# A nanobody at a tryptophan-bearing helix

A tryptophan on a helix, with alanines, an arginine and a methionine for company, was the most distinctive residue of this site. Nearby lay a strand and a loop carrying an aspartate. All belonged to our target, an archaeal pyridoxamine 5'-phosphate oxidase N-terminal domain-containing protein.

This was the target: MVKFTPKEIKFLKANEGCRVATSADDNPHISPVTYYFEDGYFYFATDYDTKKYFNLKKNKNIAISVDIYNPGKHKGVVVQGVSTFIEKGSEFKRLYDIFYKNFAWVRAMAWKEGEAPFVKITPKKKASWGIG

And this was the starting binder, a nanobody: EVQLVESGGGVVQPGGSLRLSCAASGFIKGILPMYWYRQAAGIERELIARITFGGSTDYVDSVKGRFTISRDNSENTMYLQMNSLRAEDTGLYYCAADVLLDTSGIPTRYWGQGTLVTVSS

Predicted complex (target, then binder):
Amino acid sequence: MVKFTPKEIKFLKANEGCRVATSADDNPHISPVTYYFEDGYFYFATDYDTKKYFNLKKNKNIAISVDIYNPGKHKGVVVQGVSTFIEKGSEFKRLYDIFYKNFAWVRAMAWKEGEAPFVKITPKKKASWGIG
Amino acid sequence: EVQLVESGGGVVQPGGSLRLSCAASGFIKGILPMYWYRQAAGIERELIARITFGGSTDYVDSVKGRFTISRDNSENTMYLQMNSLRAEDTGLYYCAADVLLDTSGIPTRYWGQGTLVTVSS
């Protein structure tokens, strides 16, 4: 398992937005999502009718970037890894409860099993800058 | 297609009242904060009131005590009750909303076209 430094963990837990890169058929796609970082894994939700969902069904390879742009003080963490879907069951419920507790947007729109899966990212490579 | 449509603008004398509405329509999964902005001639658009999904409100000092923002989440509609209107309240009033279109958790801000409020004798 990829190990993050304490400073990288602090940075990842202090942020909630990232850019997610997916691909299929040599066609890349990037889009913003809210993520949750826990125990070296990244989680986000997606709808079943999104490009990222269709890409990840064909190709589990995924990348994310969490960064803060300030001129002269750029910092970020980038990760390449593999994805798995969490569509139902106790792990879905656990993640839903975490998202509901931690994110106001989840409380504003709430959903159930079958409406939108979670994606778990297992990191394989990482890099960071401006963090230490 | 998400649309925000303002209504309720008009001509009113100083000291009068108007009630503005902003209705959101289209494919919407949720609406986070909603906002009222106003723009007087030759001035940049300014935020005057904000209301969260949970009902918490914020106002700029120039409208506190005179304007009341409210929302009806079941109708996706926001209101601005404007009392004790002054000449300097004249301008275009825009609604804005941070709208959730999917479970990414990243809202998109949408704007209405504006409704004109004229306060004159």
């Amino acid at each position: 398992m990829v190990k993050f430094t304490p400073k990288e963990i602090k940075f990842l837990k202090a942020n909630e937005g990232c850019r997610v890169a997916t691909s299929a058929d040599d066609n890349p796609h990037i889009s913003p999502v809210t993520y949750y970082f826990e125990d070296g894994y990244f989680y986000f939700a997606t709808d079943y009718d999104t490009k990222k969902y269709f890409n990840l069904k064909k190709n589990k390879n995924i990348a994310i970037s969490v960064d803060i742009y300030n001129p002269g003080k750029h910092k970020g963490v980038v990760v390449q890894g593999v994805s798995t879907f969490i569509e139902k069951g106790s792990e879905f419920k656990r993640l839903y409860d975490i998202f509901y507790k931690n994110f106001a947007w989840v409380r504003a729109m709430a959903w159930k099993e079958g409406e939108a899966p979670f994606v778990k990212i297992t990191p394989k490579k990482k890099a960071s800058w401006g963090i230490g | 297609e998400v649309q925000l449509v303002e209504s309720g603008g008009g001509v009113v004398q100083p000291g009068g009242s108007l009630r503005l509405s902003c209705a959101a329509s289209g494919f919407i999964k949720g609406i986070l904060p909603m906002y009222w902005y106003r723009q007087a001639a030759g001035i940049e658009r300014e935020l005057i009131a904000r209301i969260t999904f949970g009902g918490s409100t914020d106002y700029v000092d120039s409208v506190k005590g005179r304007f009341t923002i409210s929302r009806d989440n079941s109708e996706n509609t926001m209101y601005l009750q404007m009392n004790s209107l002054r000449a300097e309240d004249t301008g275009l009033y825009y609604c804005a909303a941070d709208v959730l279109l999917d479970t990414s958790g990243i809202p998109t801000r949408y704007w209405g076209q504006g409704t004109l409020v004229t306060v004159s004798s």

Every structure and outcome here came from a computer model, and none was measured. A script chose the swaps, always in the binder, and each round was built on the running best and compared with it. Residues were numbered sequentially along each chain, without an antibody scheme.

At the start, the binder's L32 in CDR1 and L100 in CDR3 rested against that tryptophan, W105, while F53 in CDR2 met the target's A108. The binder's K29 and T103 engaged the aspartate, D47, and its S104, G105 and I106 ran along the target's strand from P32 to T34.

## The aspartate loop and the neighboring helix

Round 1 paired F53N in CDR2 with D102G in CDR3, and it ranked worse. The phenylalanine had leaned on the target's A108, while the aspartate had only grazed D47 and M109. The variant could not be placed reliably. A lost hydrophobic contact or a floppier CDR3 may have been responsible.

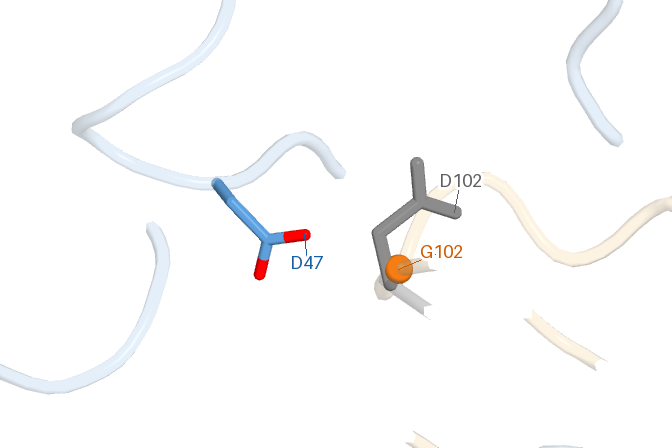
D102G beside the target's D47, with the old side chain in gray, the new residue in orange and the target in blue. In every panel, a dashed line is a polar contact in that particular model; the text goes by what most predictions agree on, which may be fewer bonds.

In round 2, T103A and R109H, both in CDR3, were disfavored by the calculation. T103 had hydrogen-bonded to the target's T46 and D47 and nestled against W111 and A116, whereas the binder's R109 had no lasting partner. With no dependable structure for the variant, neither swap could be singled out.

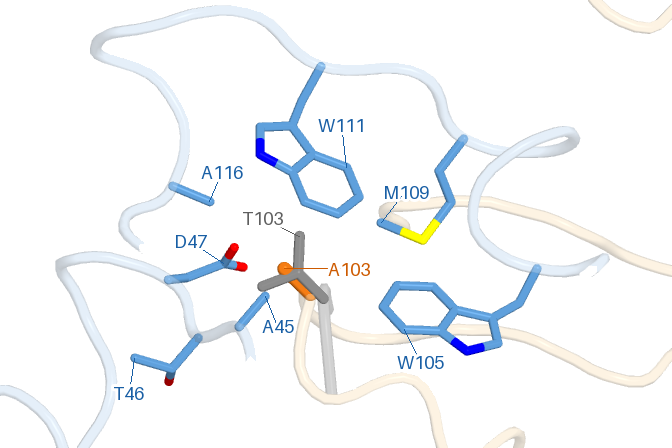
T103A among the target's T46, D47, W111 and A116.

Round 3 put K29V and L32P into CDR1 and scored below the running best, still the starting design. K29 had formed a salt bridge with the target's D47 and touched M109, and L32 had lain against W105. No convincing pose emerged. Valine's lack of charge and proline's restricted backbone were both plausible causes.

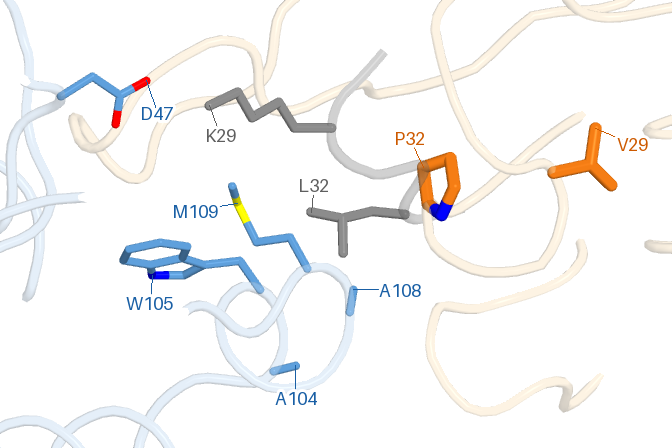
K29V and L32P laid onto the earlier design's pose, near the target's D47, W105 and M109.

Round 4 tried K29R alone, which ranked better and became the running best. Arginine kept both the salt bridge to the target's D47 and the contact with M109. Its longer reach and broader charged group may have suited the carboxylate. The contacts themselves did not explain the gain, since hydrogen bonds from the binder's T103 to the target's T46, and from G105 to the target's T34, dropped out.

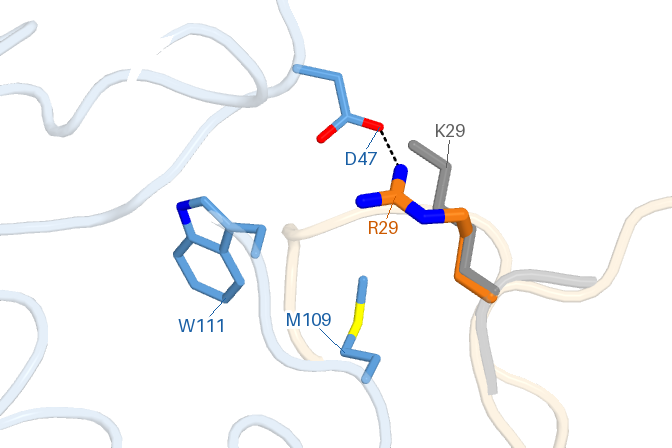
K29R with the target's D47, M109 and W111.

G54E in CDR2 and T103A in CDR3 came together in round 5. The calculation favored the pair, and both were carried forward. Where glycine had made no steady contact, E54 formed a salt bridge with the target's R107. A103 gave up threonine's side-chain hydrogen bonds and its contacts with the target's W111 and A116, but settled against A45 and T46 and kept a backbone hydrogen bond to D47. So the hydroxyl was dispensable in this setting. The new charge pair was a tempting explanation, although G54E was never tested alone.

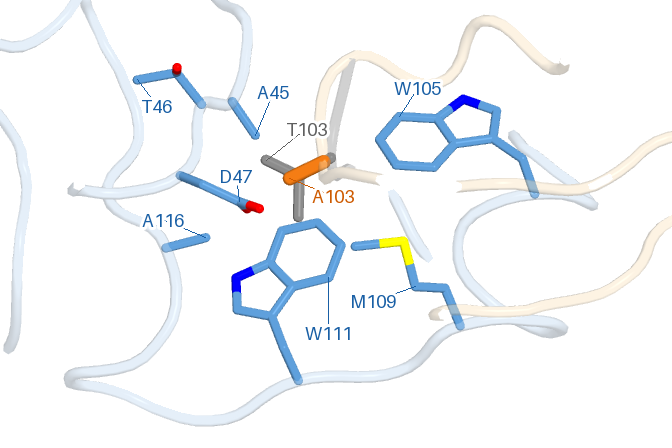
T103A with the target's A45, T46, D47 and their neighbors.

## The far end of CDR3

Round 6, P107A, was predicted to be neutral, and the running best stayed as it was. Neither proline nor alanine held on to the target, which suggested that the ring's rigidity mattered little here.

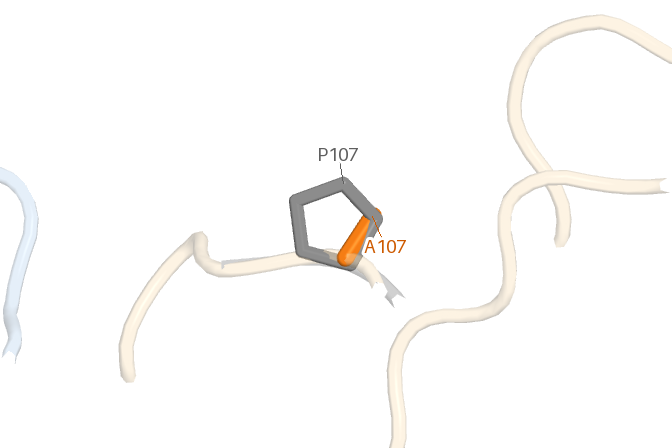
P107A, with no target residue close enough to draw.

With R109L, round 7 ranked worse. Neither side chain had a steady partner on the target, so the contacts offered no explanation. Perhaps the binder's arginine supported the shape of CDR3 or contributed useful charge, which could also have mattered for R109H in round 2.

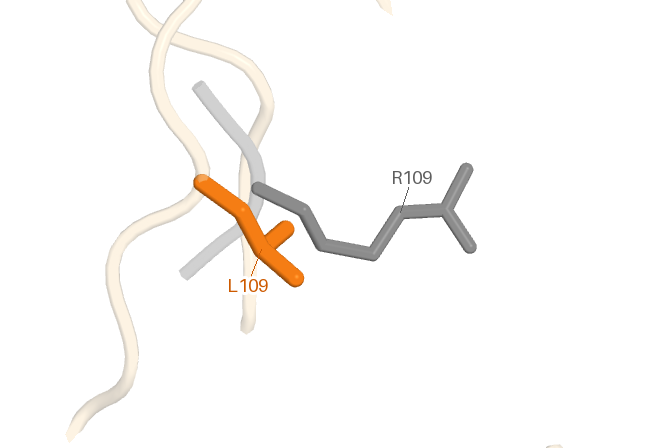
R109L, with no target residue within drawing range.

## The strand and the face of the helix

Round 8 combined I31N in CDR1 with G105V in CDR3 and scored far below the running best. I31 had merely brushed the target's A108, while the backbone of G105 had again been hydrogen-bonded to the target's T34. The model found no trustworthy arrangement for the variant. A branched side chain may have crowded the strand, though I31N could have contributed.

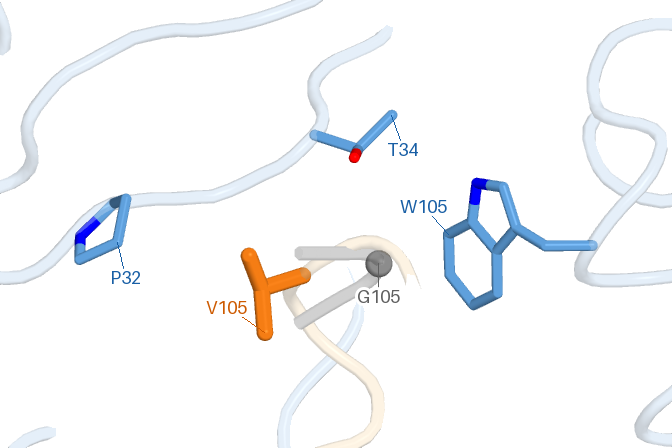
G105V near the target's P32, T34 and W105.

L100D in CDR3, round 9, was predicted to be strongly deleterious. Leucine had sat against the target's W105 and M109, and with aspartate the complex had no well-defined pose. The likely reason was the cost of stripping water from a carboxylate to press it onto a greasy surface.

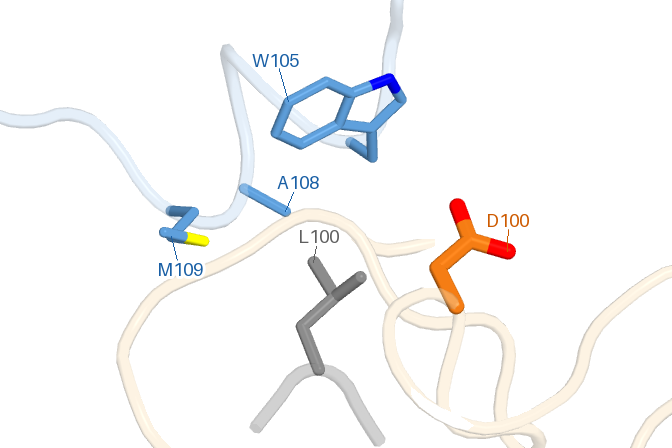
L100D laid onto the earlier design's pose, by the target's W105, A108 and M109.

In round 10, G105R ranked far worse. Glycine had offered its backbone to the target's T34, whereas the arginine variant could not be positioned with confidence. This time the swap stood alone. The position probably had no room for a side chain, or needed a backbone shape that glycine adopted most easily.

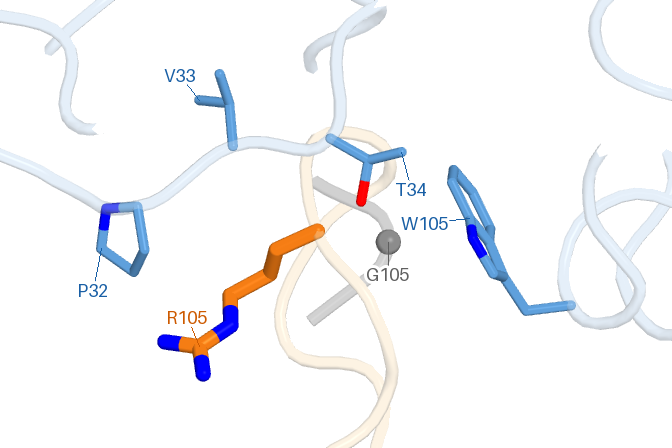
G105R beside the target's P32, V33, T34 and W105.

Round 11 brought G30I in CDR1 and G105Y in CDR3, and the calculation strongly disfavored them. G30 had skimmed the target's A108, and G105 had bonded to T34. Again no reliable complex appeared. The share of G30I was unknown, but branched, charged and aromatic replacements for G105 had now all accompanied large drops.

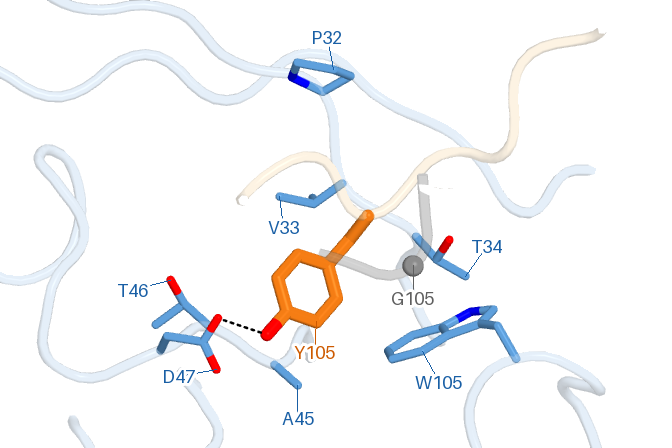
G105Y amid the target's P32, V33, T34, D47 and W105.

## Around the helix and its charged flanks

F53V in CDR2, round 12, was predicted to bind worse. In the running best, the phenylalanine ring spanned the target's R107 and A108, but valine reached only A108. Being hydrophobic was apparently not enough without the size to cover that stretch of helix.

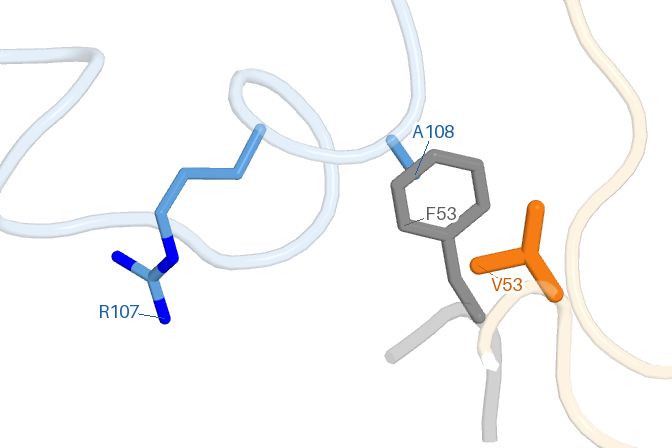
F53V with the target's R107 and A108.

Round 13 made the CDR1 swap R29Y and ranked far worse. Arginine had paired with the target's D47 and lain along M109, and the tyrosine variant gave no credible pose. Taken with lysine and valine earlier, this suggested that the position needed a positive charge.

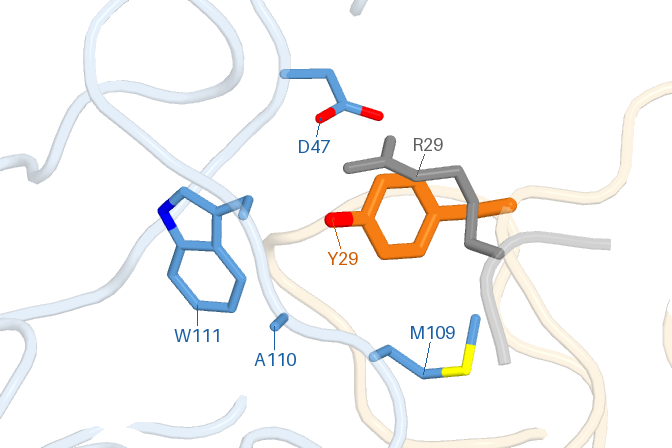
R29Y near the target's D47, M109 and W111.

In round 14, L32I and L100V scored about level with the running best and were not kept. I32 still touched the target's W105 and added A104, while V100 retained W105 and M109. Elsewhere, the binder's S104 gained a hydrogen bond to the target's K52, and its D102 came close to the like-charged D47. Those effects may have offset each other. In contrast to aspartate at position 100, these aliphatic replacements seemed to preserve the chemistry of the patch.

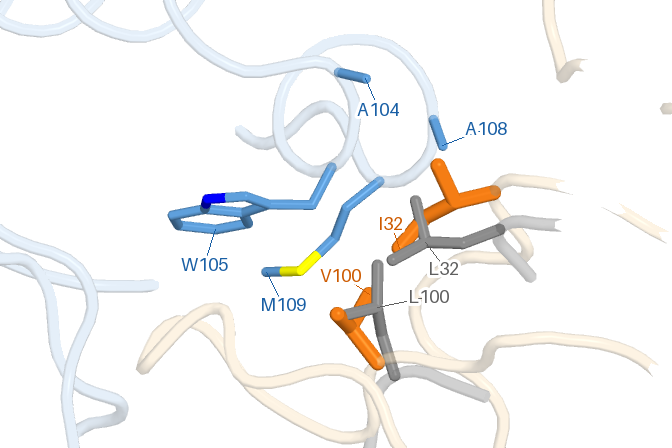
L100V and L32I against the target's A104, W105, A108 and M109.

G30W and E54Y, in round 15, were predicted to bind far worse. G30 had been in only glancing contact with the target's A108, and E54 had supplied the salt bridge to R107. The variant's placement was too uncertain to read. Bulk in CDR1, the lost charge in CDR2, or both could have been at fault.

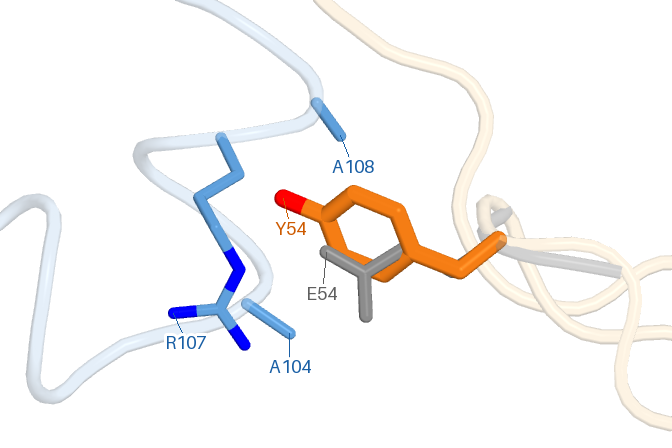
E54Y laid onto the earlier design's pose, near the target's A104, R107 and A108.

Round 16 introduced P33I in CDR1 and S56I in CDR2. It scored above the running best and took its place. Neither position had a steady target contact before or after, but the binder's L32 now reached the target's A104. Replacing the adjacent proline may have let CDR1 settle differently, though the two swaps were not separated.

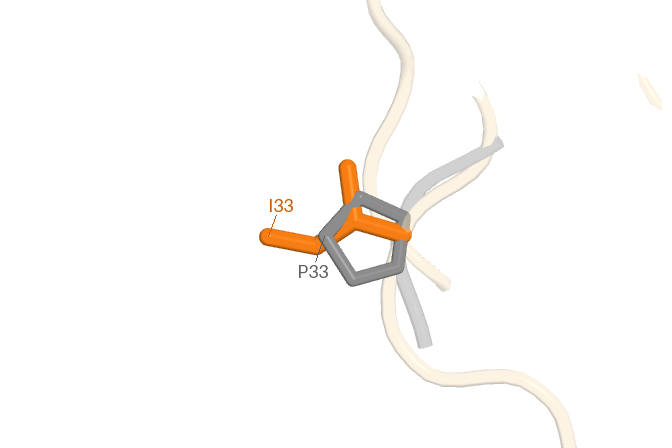
P33I, with no target residue near enough to show.

For round 17, the swaps were L32Y in CDR1 and D102Y in CDR3, and the design ranked far worse. Y32 kept leucine's contacts with the target's A104 and W105, and Y102 pressed on D47, which the aspartate had scarcely reached. Meanwhile, the binder's A103 lost its seat on the target's A45 and T46. One or both rings may have pushed CDR3 out of place.

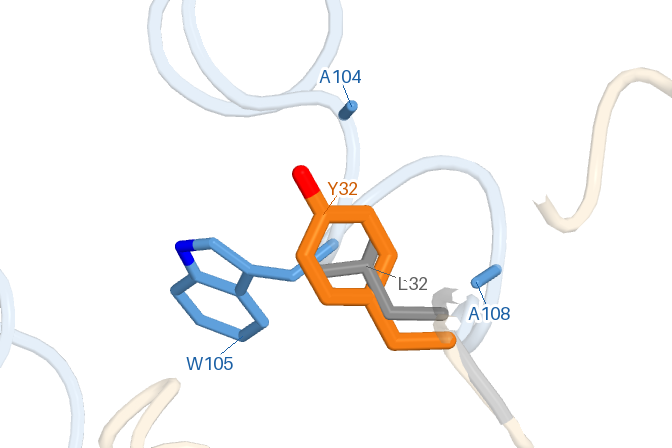
L32Y beside the target's A104, W105 and A108.

## The whole interface

The overall best was the design from round 16, carrying K29R, P33I, G54E, S56I and T103A. It ranked far better than the start, and its interface was predicted with moderate confidence.

This was its sequence: EVQLVESGGGVVQPGGSLRLSCAASGFIRGILIMYWYRQAAGIERELIARITFEGITDYVDSVKGRFTISRDNSENTMYLQMNSLRAEDTGLYYCAADVLLDASGIPTRYWGQGTLVTVSS

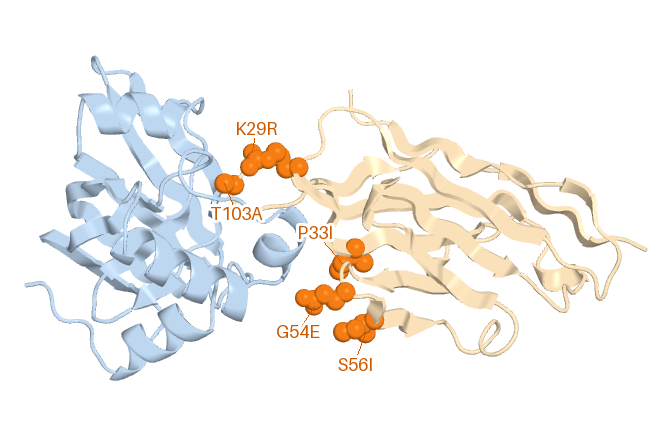
The final complex, with the target in pale blue, the binder in pale orange and the side chains that differed from the start as orange spheres.

So what did this target want from a binder? The predictions favored aliphatic side chains at binder positions 32 and 100, against the target's W105 and its neighbors, and an aromatic ring at 53 across R107 and A108. On the flanks they favored complementary charges: arginine at 29 for the target's D47 and, on less direct evidence, glutamate at 54 for R107. In CDR3, the preferred design set a small alanine at 103 against the target's loop and ran S104, G105 and I106 along its strand. Away from the contacts, it kept the binder's R109 and carried isoleucines at 33 and 56.

The clearest things to avoid, by these predictions, were replacing the binder's G105, putting an acid at 100 and removing the positive charge at 29. Bulky residues at 30, or at 32 and 102 together, were also disfavored, though they were seen only in paired swaps.